Q: What are the two sequences?

A: The target, a bacterial MerR family transcriptional regulator: SLMGALKLTIGQLAKQMGTTIRTLRYYDHIDLLKPSEYKDGGHRLYNVEDVRRLQQIQSLKFIGFSLKDISTLLEQG

The starting design, a 78-residue minibinder: MNKYEEYIELLFDIVEIIIKANASPKHLEKLIKLIEDFIEELKEARRGGEIDPEEFKELKKEAENMLKILRKAIEKKQ

Predicted complex (target, then binder):
Amino acid sequence: SLMGALKLTIGQLAKQMGTTIRTLRYYDHIDLLKPSEYKDGGHRLYNVEDVRRLQQIQSLKFIGFSLKDISTLLEQG
Amino acid sequence: MNKYEEYIELLFDIVEIIIKANASPKHLEKLIKLIEDFIEELKEARRGGEIDPEEFKELKKEAENMLKILRKAIEKKQ
Repeated sequence: SLMGALKLTIGQLAKQMGTTIRTLRYYDHIDLLKPSEYKDGGHRLYNVEDVRRLQQIQSLKFIGFSLKDISTLLEQG
Repeated sequence: MNKYEEYIELLFDIVEIIIKANASPKHLEKLIKLIEDFIEELKEARRGGEIDPEEFKELKKEAENMLKILRKAIEKKQ
């Protein structure tokens, strides 16, 4: 589908989701949110499932969970 | 699916995660606030014509059902 073909750069994702490139790089570094694809020199590309996972992360942070807890919570699913 | 339907699915996923994790009343109350905020967004979307009355009714009912689940979970912990 058109949604399945959507791929966002790290900058596009940060802007759409109200976060920063630095935050997204950190999430990649700690394996909380890894881009589905890396292209040409390691440029990060995020698909629709990655966007959904970032939404989950942001919601759980708002609810009050630490990043460590969020990592654990999302792995059990 | 429109963005409201997508968000309700996200909220349902979060409710399931939190219930399975036996989250504290503090976490449950913050999720309640998140869902209540969404219901207010639905009312604004309805008034602005972005969603029709039938869609509004269905989405609001789903959100309210999630609130009942969370409030019941809080009661069981007290």

Q: Where do they meet?

A: The binder's first two helices cover target Gln55, Gln56, Ser59 and a hydrophobic patch of Leu60, Phe62, Ile63, Phe65 and Leu73. All structures and outcomes here are predictions, with no binder made or tested. Each round mutates the binder, starting from the running best.

Q: What do Ile14 to Lys and Leu31 to Met do?

A: Ile14 rests on target Gln56, Ser59 and Leu60, and Leu31 on target Ile63. The pair is predicted to be very damaging. No reliable binding arrangement emerges, possibly because lysine buries a charge beside target Leu60.

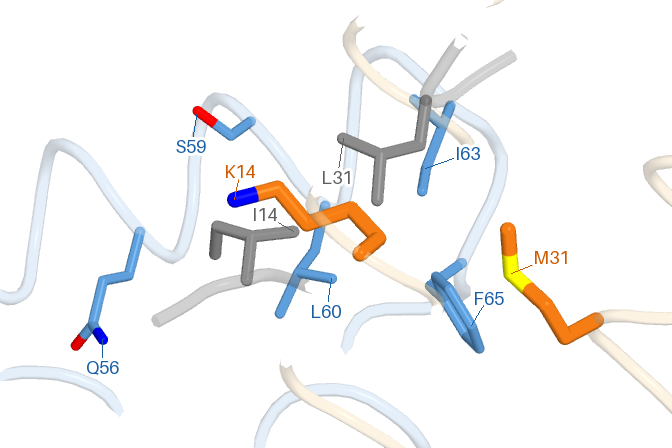
Ile14 to Lys and Leu31 to Met near target Leu60 and Ile63, with old side chains gray, new ones orange and target residues blue. These views use one predicted model apiece and draw its polar contacts as dashes; the text follows the consensus of the predictions, so the two can differ.

Q: And Ile17 to Val, Ala21 to Lys and Leu31 to Gln?

A: Ile17 contacts target Leu73, Ala21 grazes target Leu73 and Gln76, and Leu31 meets target Ile63. The modelled interaction gets much weaker. Val17 and Lys21 both reach Leu73, but Gln31 only brushes Ile63, which binder His27 also stops packing against. Poorer hydrophobic cover may be responsible.

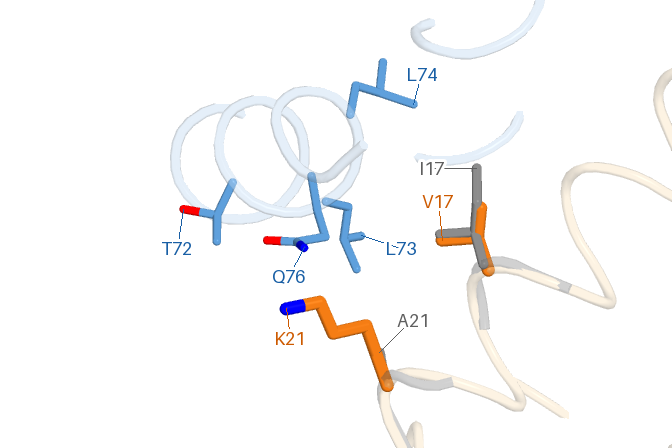
Ile17 to Val and Ala21 to Lys beside target Leu73 and Gln76.

Q: How about Leu10 to Glu with Lys30 to Phe?

A: Leu10 lies against target Gln55 and Gln56, and Lys30 against target Ile63. This comes out far behind in the prediction. The complex has no dependable pose, perhaps because glutamate is costly to shield from water.

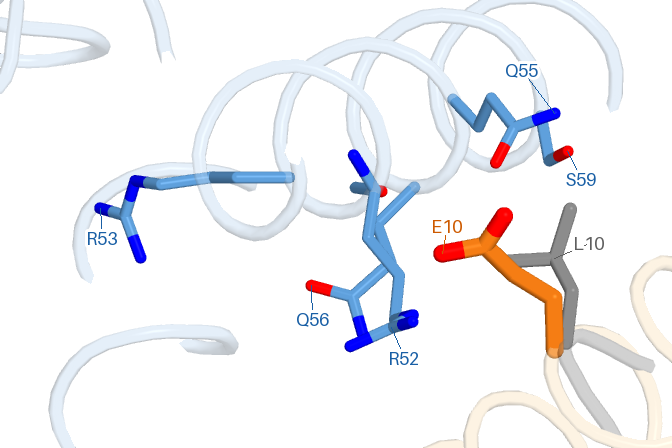
Leu10 to Glu, overlaid on the earlier pose, near target Gln55 and Gln56.

Q: What about Leu10 to Ile and Leu31 to Trp?

A: These leucines cover the same target glutamines and target Ile63, respectively. The modelled interaction weakens. Ile10 keeps only Gln55, while Trp31 spans target Ser59 and Ile63, and binder His27 loses Ile63. Shape seems to matter as well as hydrophobicity.

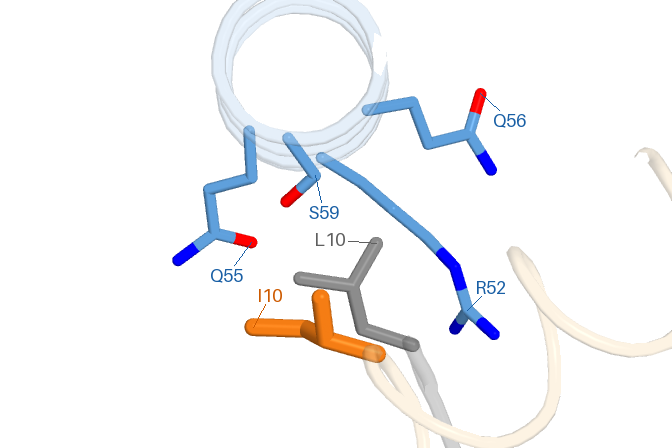
Leu10 to Ile beside target Gln55 and Gln56.

Q: What follows from Ile18 to Leu and Lys20 to Arg?

A: Ile18 touches target Phe65, and Lys20 has no lasting contact. The pair comes out ahead in the prediction and becomes the running best. Leu18 reaches both target Ile63 and Phe65, while Arg20 skims target Gln76 and Gly77. Leucine may fill the patch better, though its effect isn't isolated.

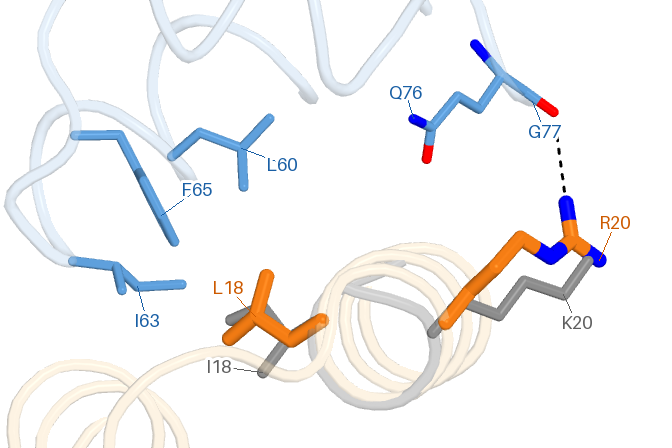
Ile18 to Leu and Lys20 to Arg near target Ile63, Phe65 and Gln76.

Q: And His27 to Arg with Glu54 to Asp?

A: His27 sits against target Ile63, Gly64 and Phe65, while binder Glu54 makes no regular contact. The change is predicted to be damaging. Yet Arg27 adds a salt bridge to target Asp69 and a hydrogen bond to the Gly64 backbone, so the contacts don't explain the loss.

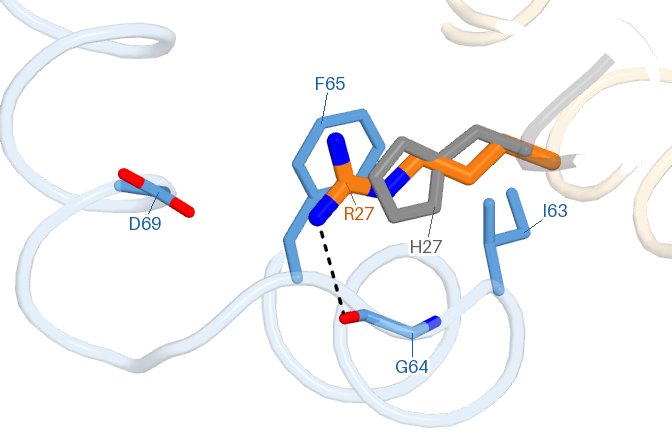
His27 to Arg near target Gly64, Phe65 and Asp69.

Q: How do Leu10 to Pro and Ala21 to Asp fare?

A: Leu10 covers target Gln55 and Gln56, and Ala21 grazes target Leu73. The variant falls far behind in the prediction. Polar contacts appear, but binder Leu18 loses target Ile63. Proline probably strains the first helix, and Asp21 puts a charge against Leu73.

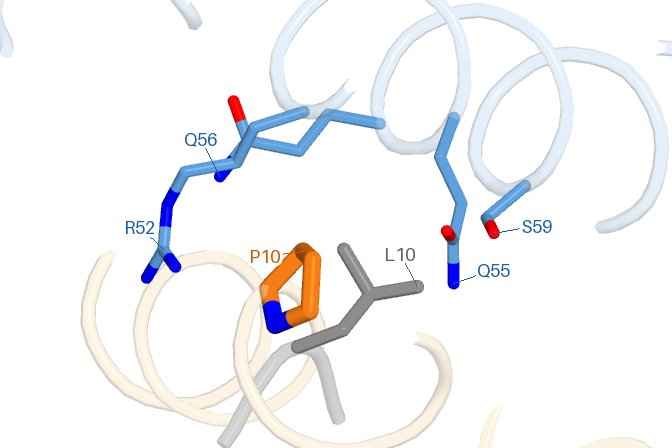
Leu10 to Pro beside target Arg52, Gln55 and Gln56.

Q: What about Asp13 to Ser, Arg20 to Asp and Leu34 to Arg?

A: Asp13 brushes target Gln56, Arg20 skims target Gln76 and Gly77, and Leu34 rests on target Phe62. The modelled interaction gets weaker. Ser13 and Asp20 make no stable contact, and Arg34 hydrogen-bonds to the target's Ile63 backbone. The binder shifts, pulling Leu10 and Ile14 off Gln56, which may be the cost.

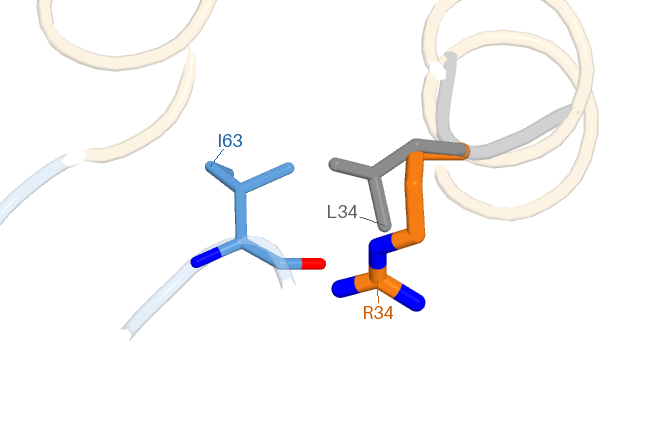
Leu34 to Arg near target Ile63, with the old binder overlaid on the new pose.

Q: And threonine twice, Ile14 to Thr and Leu31 to Thr?

A: Ile14 contacts target Gln56, Ser59 and Leu60, and Leu31 target Ile63. The prediction puts this variant behind. Thr31 keeps Ile63, but Thr14 trades its packing for a hydrogen bond to Gln56, and binder Leu18 loses Ile63. That bond probably cannot replace the buried hydrophobic surface.

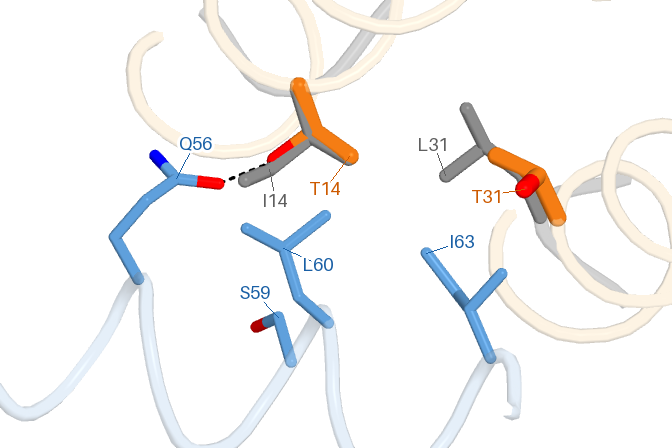
Ile14 to Thr and Leu31 to Thr near target Gln56, Leu60 and Ile63.

Q: What do Leu10 to Val and Pro25 to Ile do?

A: Leu10 lies on target Gln55 and Gln56, while Pro25 has no steady partner. The modelled interaction gets stronger, making this the running best. Val10 keeps both glutamines, binder Glu9 forms a salt bridge with target Arg52, and binder Asp13 hydrogen-bonds to Gln56. Compact valine may let the helix settle, though Ile25 could contribute without touching the target.

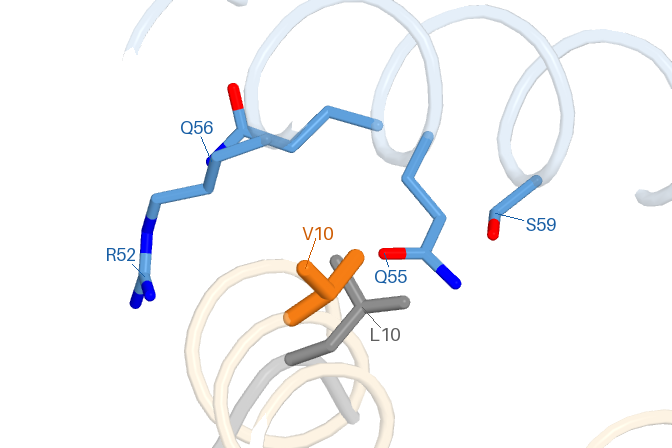
Leu10 to Val beside target Arg52, Gln55 and Gln56.

Q: How about Glu9 to Asp and Lys30 to Pro?

A: Glu9 pairs with target Arg52, and Lys30 leans on target Ile63. These mutations are predicted to be damaging. Asp9 hardly reaches Arg52, and binder Asp13 loses its bond to target Gln56. Pro30 keeps Ile63, but aspartate looks too short and proline may distort the second helix.

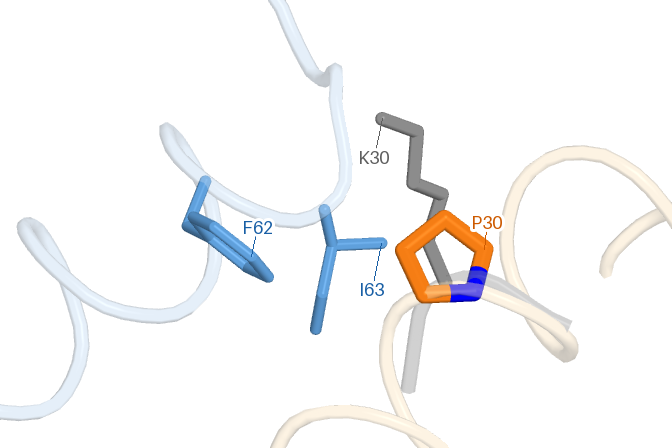
Lys30 to Pro beside target Phe62 and Ile63.

Q: And Tyr7 to Ile, Val10 to Leu and Asp37 to Ser?

A: Tyr7 hydrogen-bonds to target Ser59, Val10 covers target Gln55 and Gln56, and Asp37 grazes target Phe62. The modelled interaction becomes far weaker. Ile7 and Ser37 lose contact, Leu10 moves to Ser59, and the shifted binder gives up the bonds made by Glu9 and Asp13. Leucine worked at position 10 earlier, so the combination may be at fault.

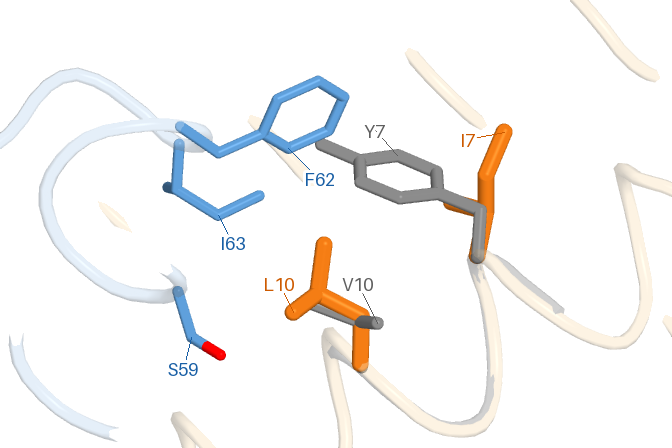
Val10 to Leu and Tyr7 to Ile near target Ser59, with the old binder overlaid on the new pose.

Q: What comes of Asn2 to Thr, Glu6 to Leu and Tyr7 to Thr?

A: Of these, only Tyr7 has a steady contact, its bond to target Ser59. The trio is predicted to be advantageous and becomes the running best. Leu6 packs against target Val51 and Arg52, Thr7 hydrogen-bonds to target Gln55, and binder Met1 makes a backbone bond to target Ser1, which Thr2 brushes. Extending the interface along the first helix plausibly helps.

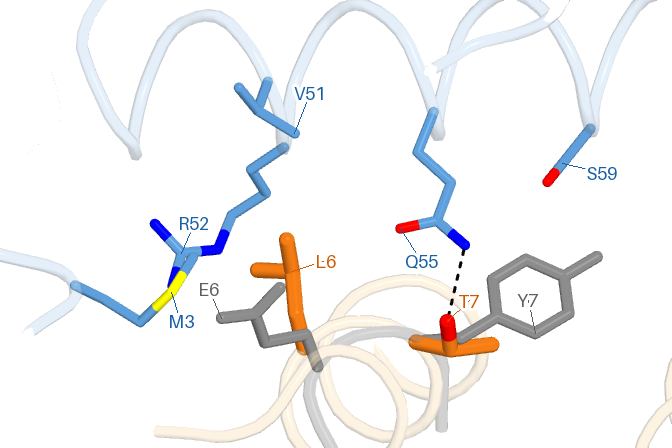
Glu6 to Leu and Tyr7 to Thr near target Val51, Arg52 and Gln55.

Q: What about His27 to Lys, Lys30 to Arg and Met66 to Asp?

A: His27 touches target Ile63 and Phe65, Lys30 touches Ile63, and Met66 has no regular partner. The mutations are predicted to be tolerated, with little change, so the running best stands. Lys27 keeps both contacts, and Arg30 adds packing and a backbone hydrogen bond at target Phe62. Long side chains can presumably pack here while leaving their charges in water.

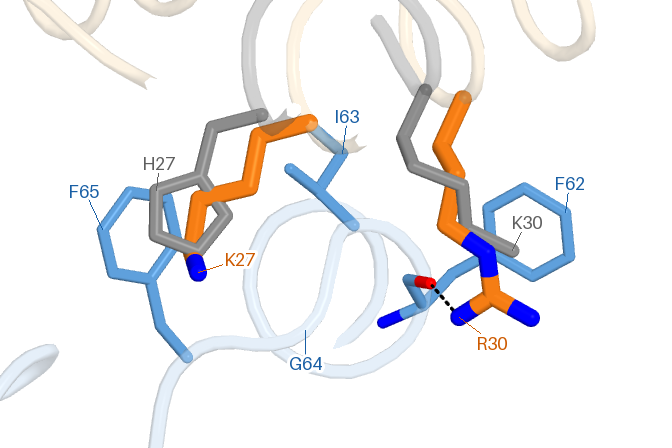
His27 to Lys and Lys30 to Arg near target Phe62, Ile63 and Phe65.

Q: And Val10 to Glu with Ile17 to Val?

A: Val10 nestles among target Arg52, Gln55 and Gln56, and Ile17 meets target Leu73. This comes out far behind in the prediction. Glu10 hydrogen-bonds to Gln55 and Val17 keeps Leu73, but the binder shifts, carrying Leu6 away from Arg52. Position 10 again seems a poor place for a charge.

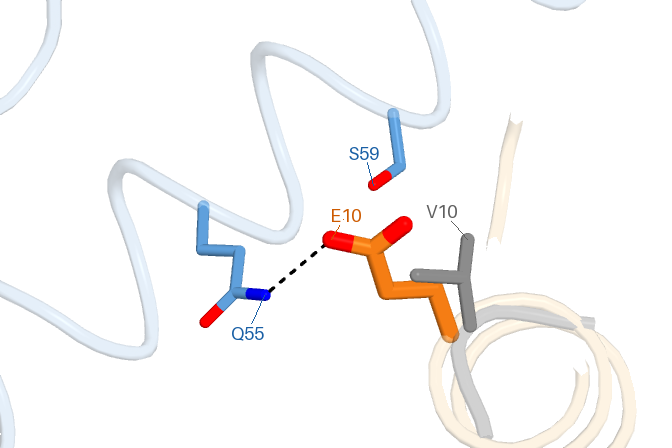
Val10 to Glu near target Gln55 and Ser59, with the old binder overlaid on the new pose.

Q: How do Leu6 to Tyr, Ala21 to Gly and Leu34 to Val fare?

A: Leu6 contacts target Val51 and Arg52, Ala21 grazes target Leu73, and Leu34 covers target Ser59 and Phe62. The set is predicted to be severely damaging. No convincing pose remains to show why, though tyrosine adds bulk, glycine destabilizes helices and valine has less reach.

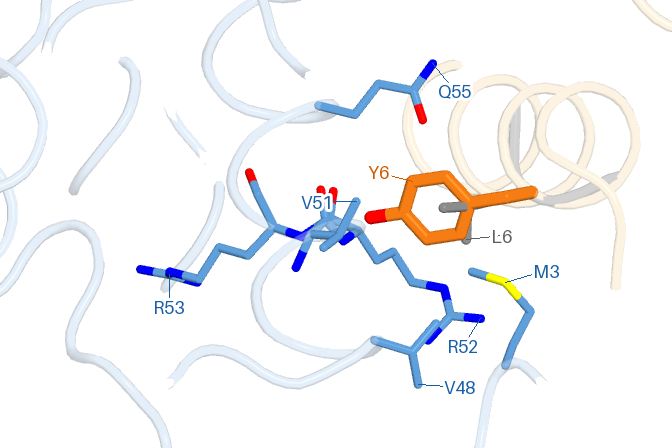
Leu6 to Tyr, overlaid on the earlier pose, near target Val51 and Arg52.

Q: What about Val10 to Arg, Asp13 to Tyr and His27 to Phe?

A: Val10 sits among target Arg52, Gln55 and Gln56, Asp13 bonds to Gln56, and His27 touches target Ile63 and Phe65. The modelled interaction weakens sharply. In a shifted pose, Arg10 has no steady contact, Tyr13 meets target Ser59, and Phe27 reaches target Phe65, Asp69 and Leu73. Arginine may be too large for its place, and repelled by Arg52.

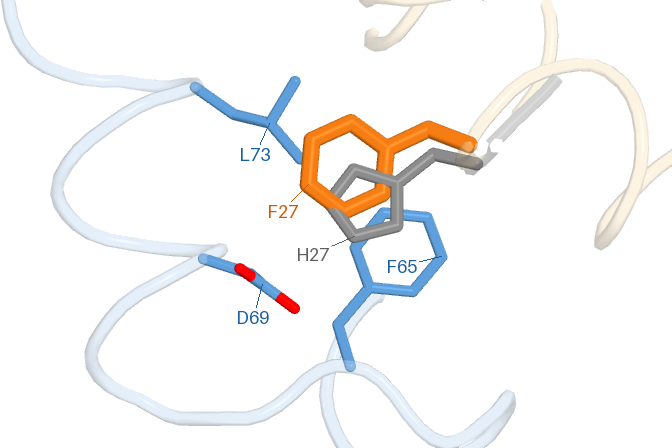
His27 to Phe near target Phe65, Asp69 and Leu73, with the old binder overlaid on the new pose.

Q: And Leu6 to Phe, Ile14 to Leu and Leu34 to Glu?

A: Leu6 covers target Val51 and Arg52, Ile14 target Ser59 and Leu60, and Leu34 target Ser59 and Phe62. The prediction leaves this variant far behind. Phe6 adds target Val48 and Gln55, Leu14 swaps Ser59 for target Gln56, and Glu34 bonds to Ser59 but abandons Phe62. Uncovering that ring may outweigh the gains.

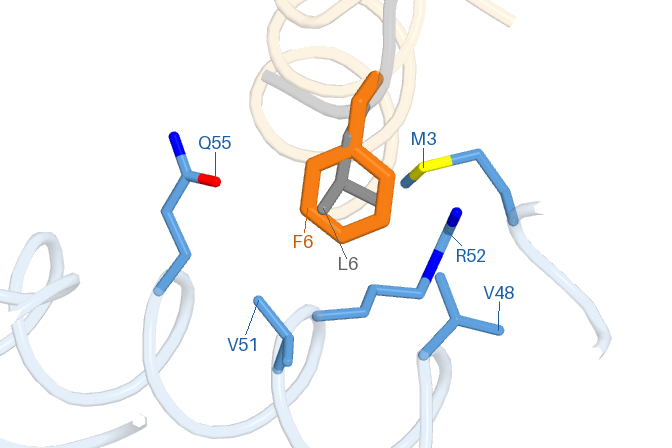
Leu6 to Phe near target Val48, Val51, Arg52 and Gln55.

Q: Which design is best overall?

A: The one carrying Asn2 to Thr, Glu6 to Leu, Tyr7 to Thr, Leu10 to Val, Ile18 to Leu, Lys20 to Arg and Pro25 to Ile. It comes out far ahead of the start in the prediction, with a confidently modelled interface.

Its sequence is: MTKYELTIEVLFDIVEILIRANASIKHLEKLIKLIEDFIEELKEARRGGEIDPEEFKELKKEAENMLKILRKAIEKKQ

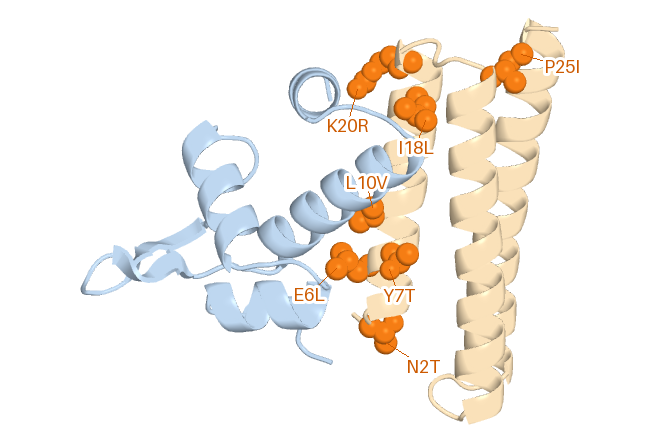
The whole final complex, with the target pale blue, the binder pale orange and side chains that differ from the start as orange spheres.

Q: What does this target want from a binder?

A: The predictions favor aliphatic side chains over its hydrophobic patch: binder Ile14 on target Leu60, Ile17 on Leu73, Leu18 and Leu31 on Ile63, and Leu34 on Phe62. Near target Arg52, they favor Leu6 and a compact Val10, flanked by polar partners: binder Glu9 for target Arg52, Thr7 for Gln55 and Asp13 for Gln56. Binder positions 27 and 30 accept lysine and arginine, respectively.

They disfavor charges at binder positions 10, 14, 21 and 34, polar residues at 31, aromatic rings at 6 and prolines within the contacting helices. Since mutations always came in groups, these preferences are inferences, but extra polar bonds repeatedly fail to make up for lost packing.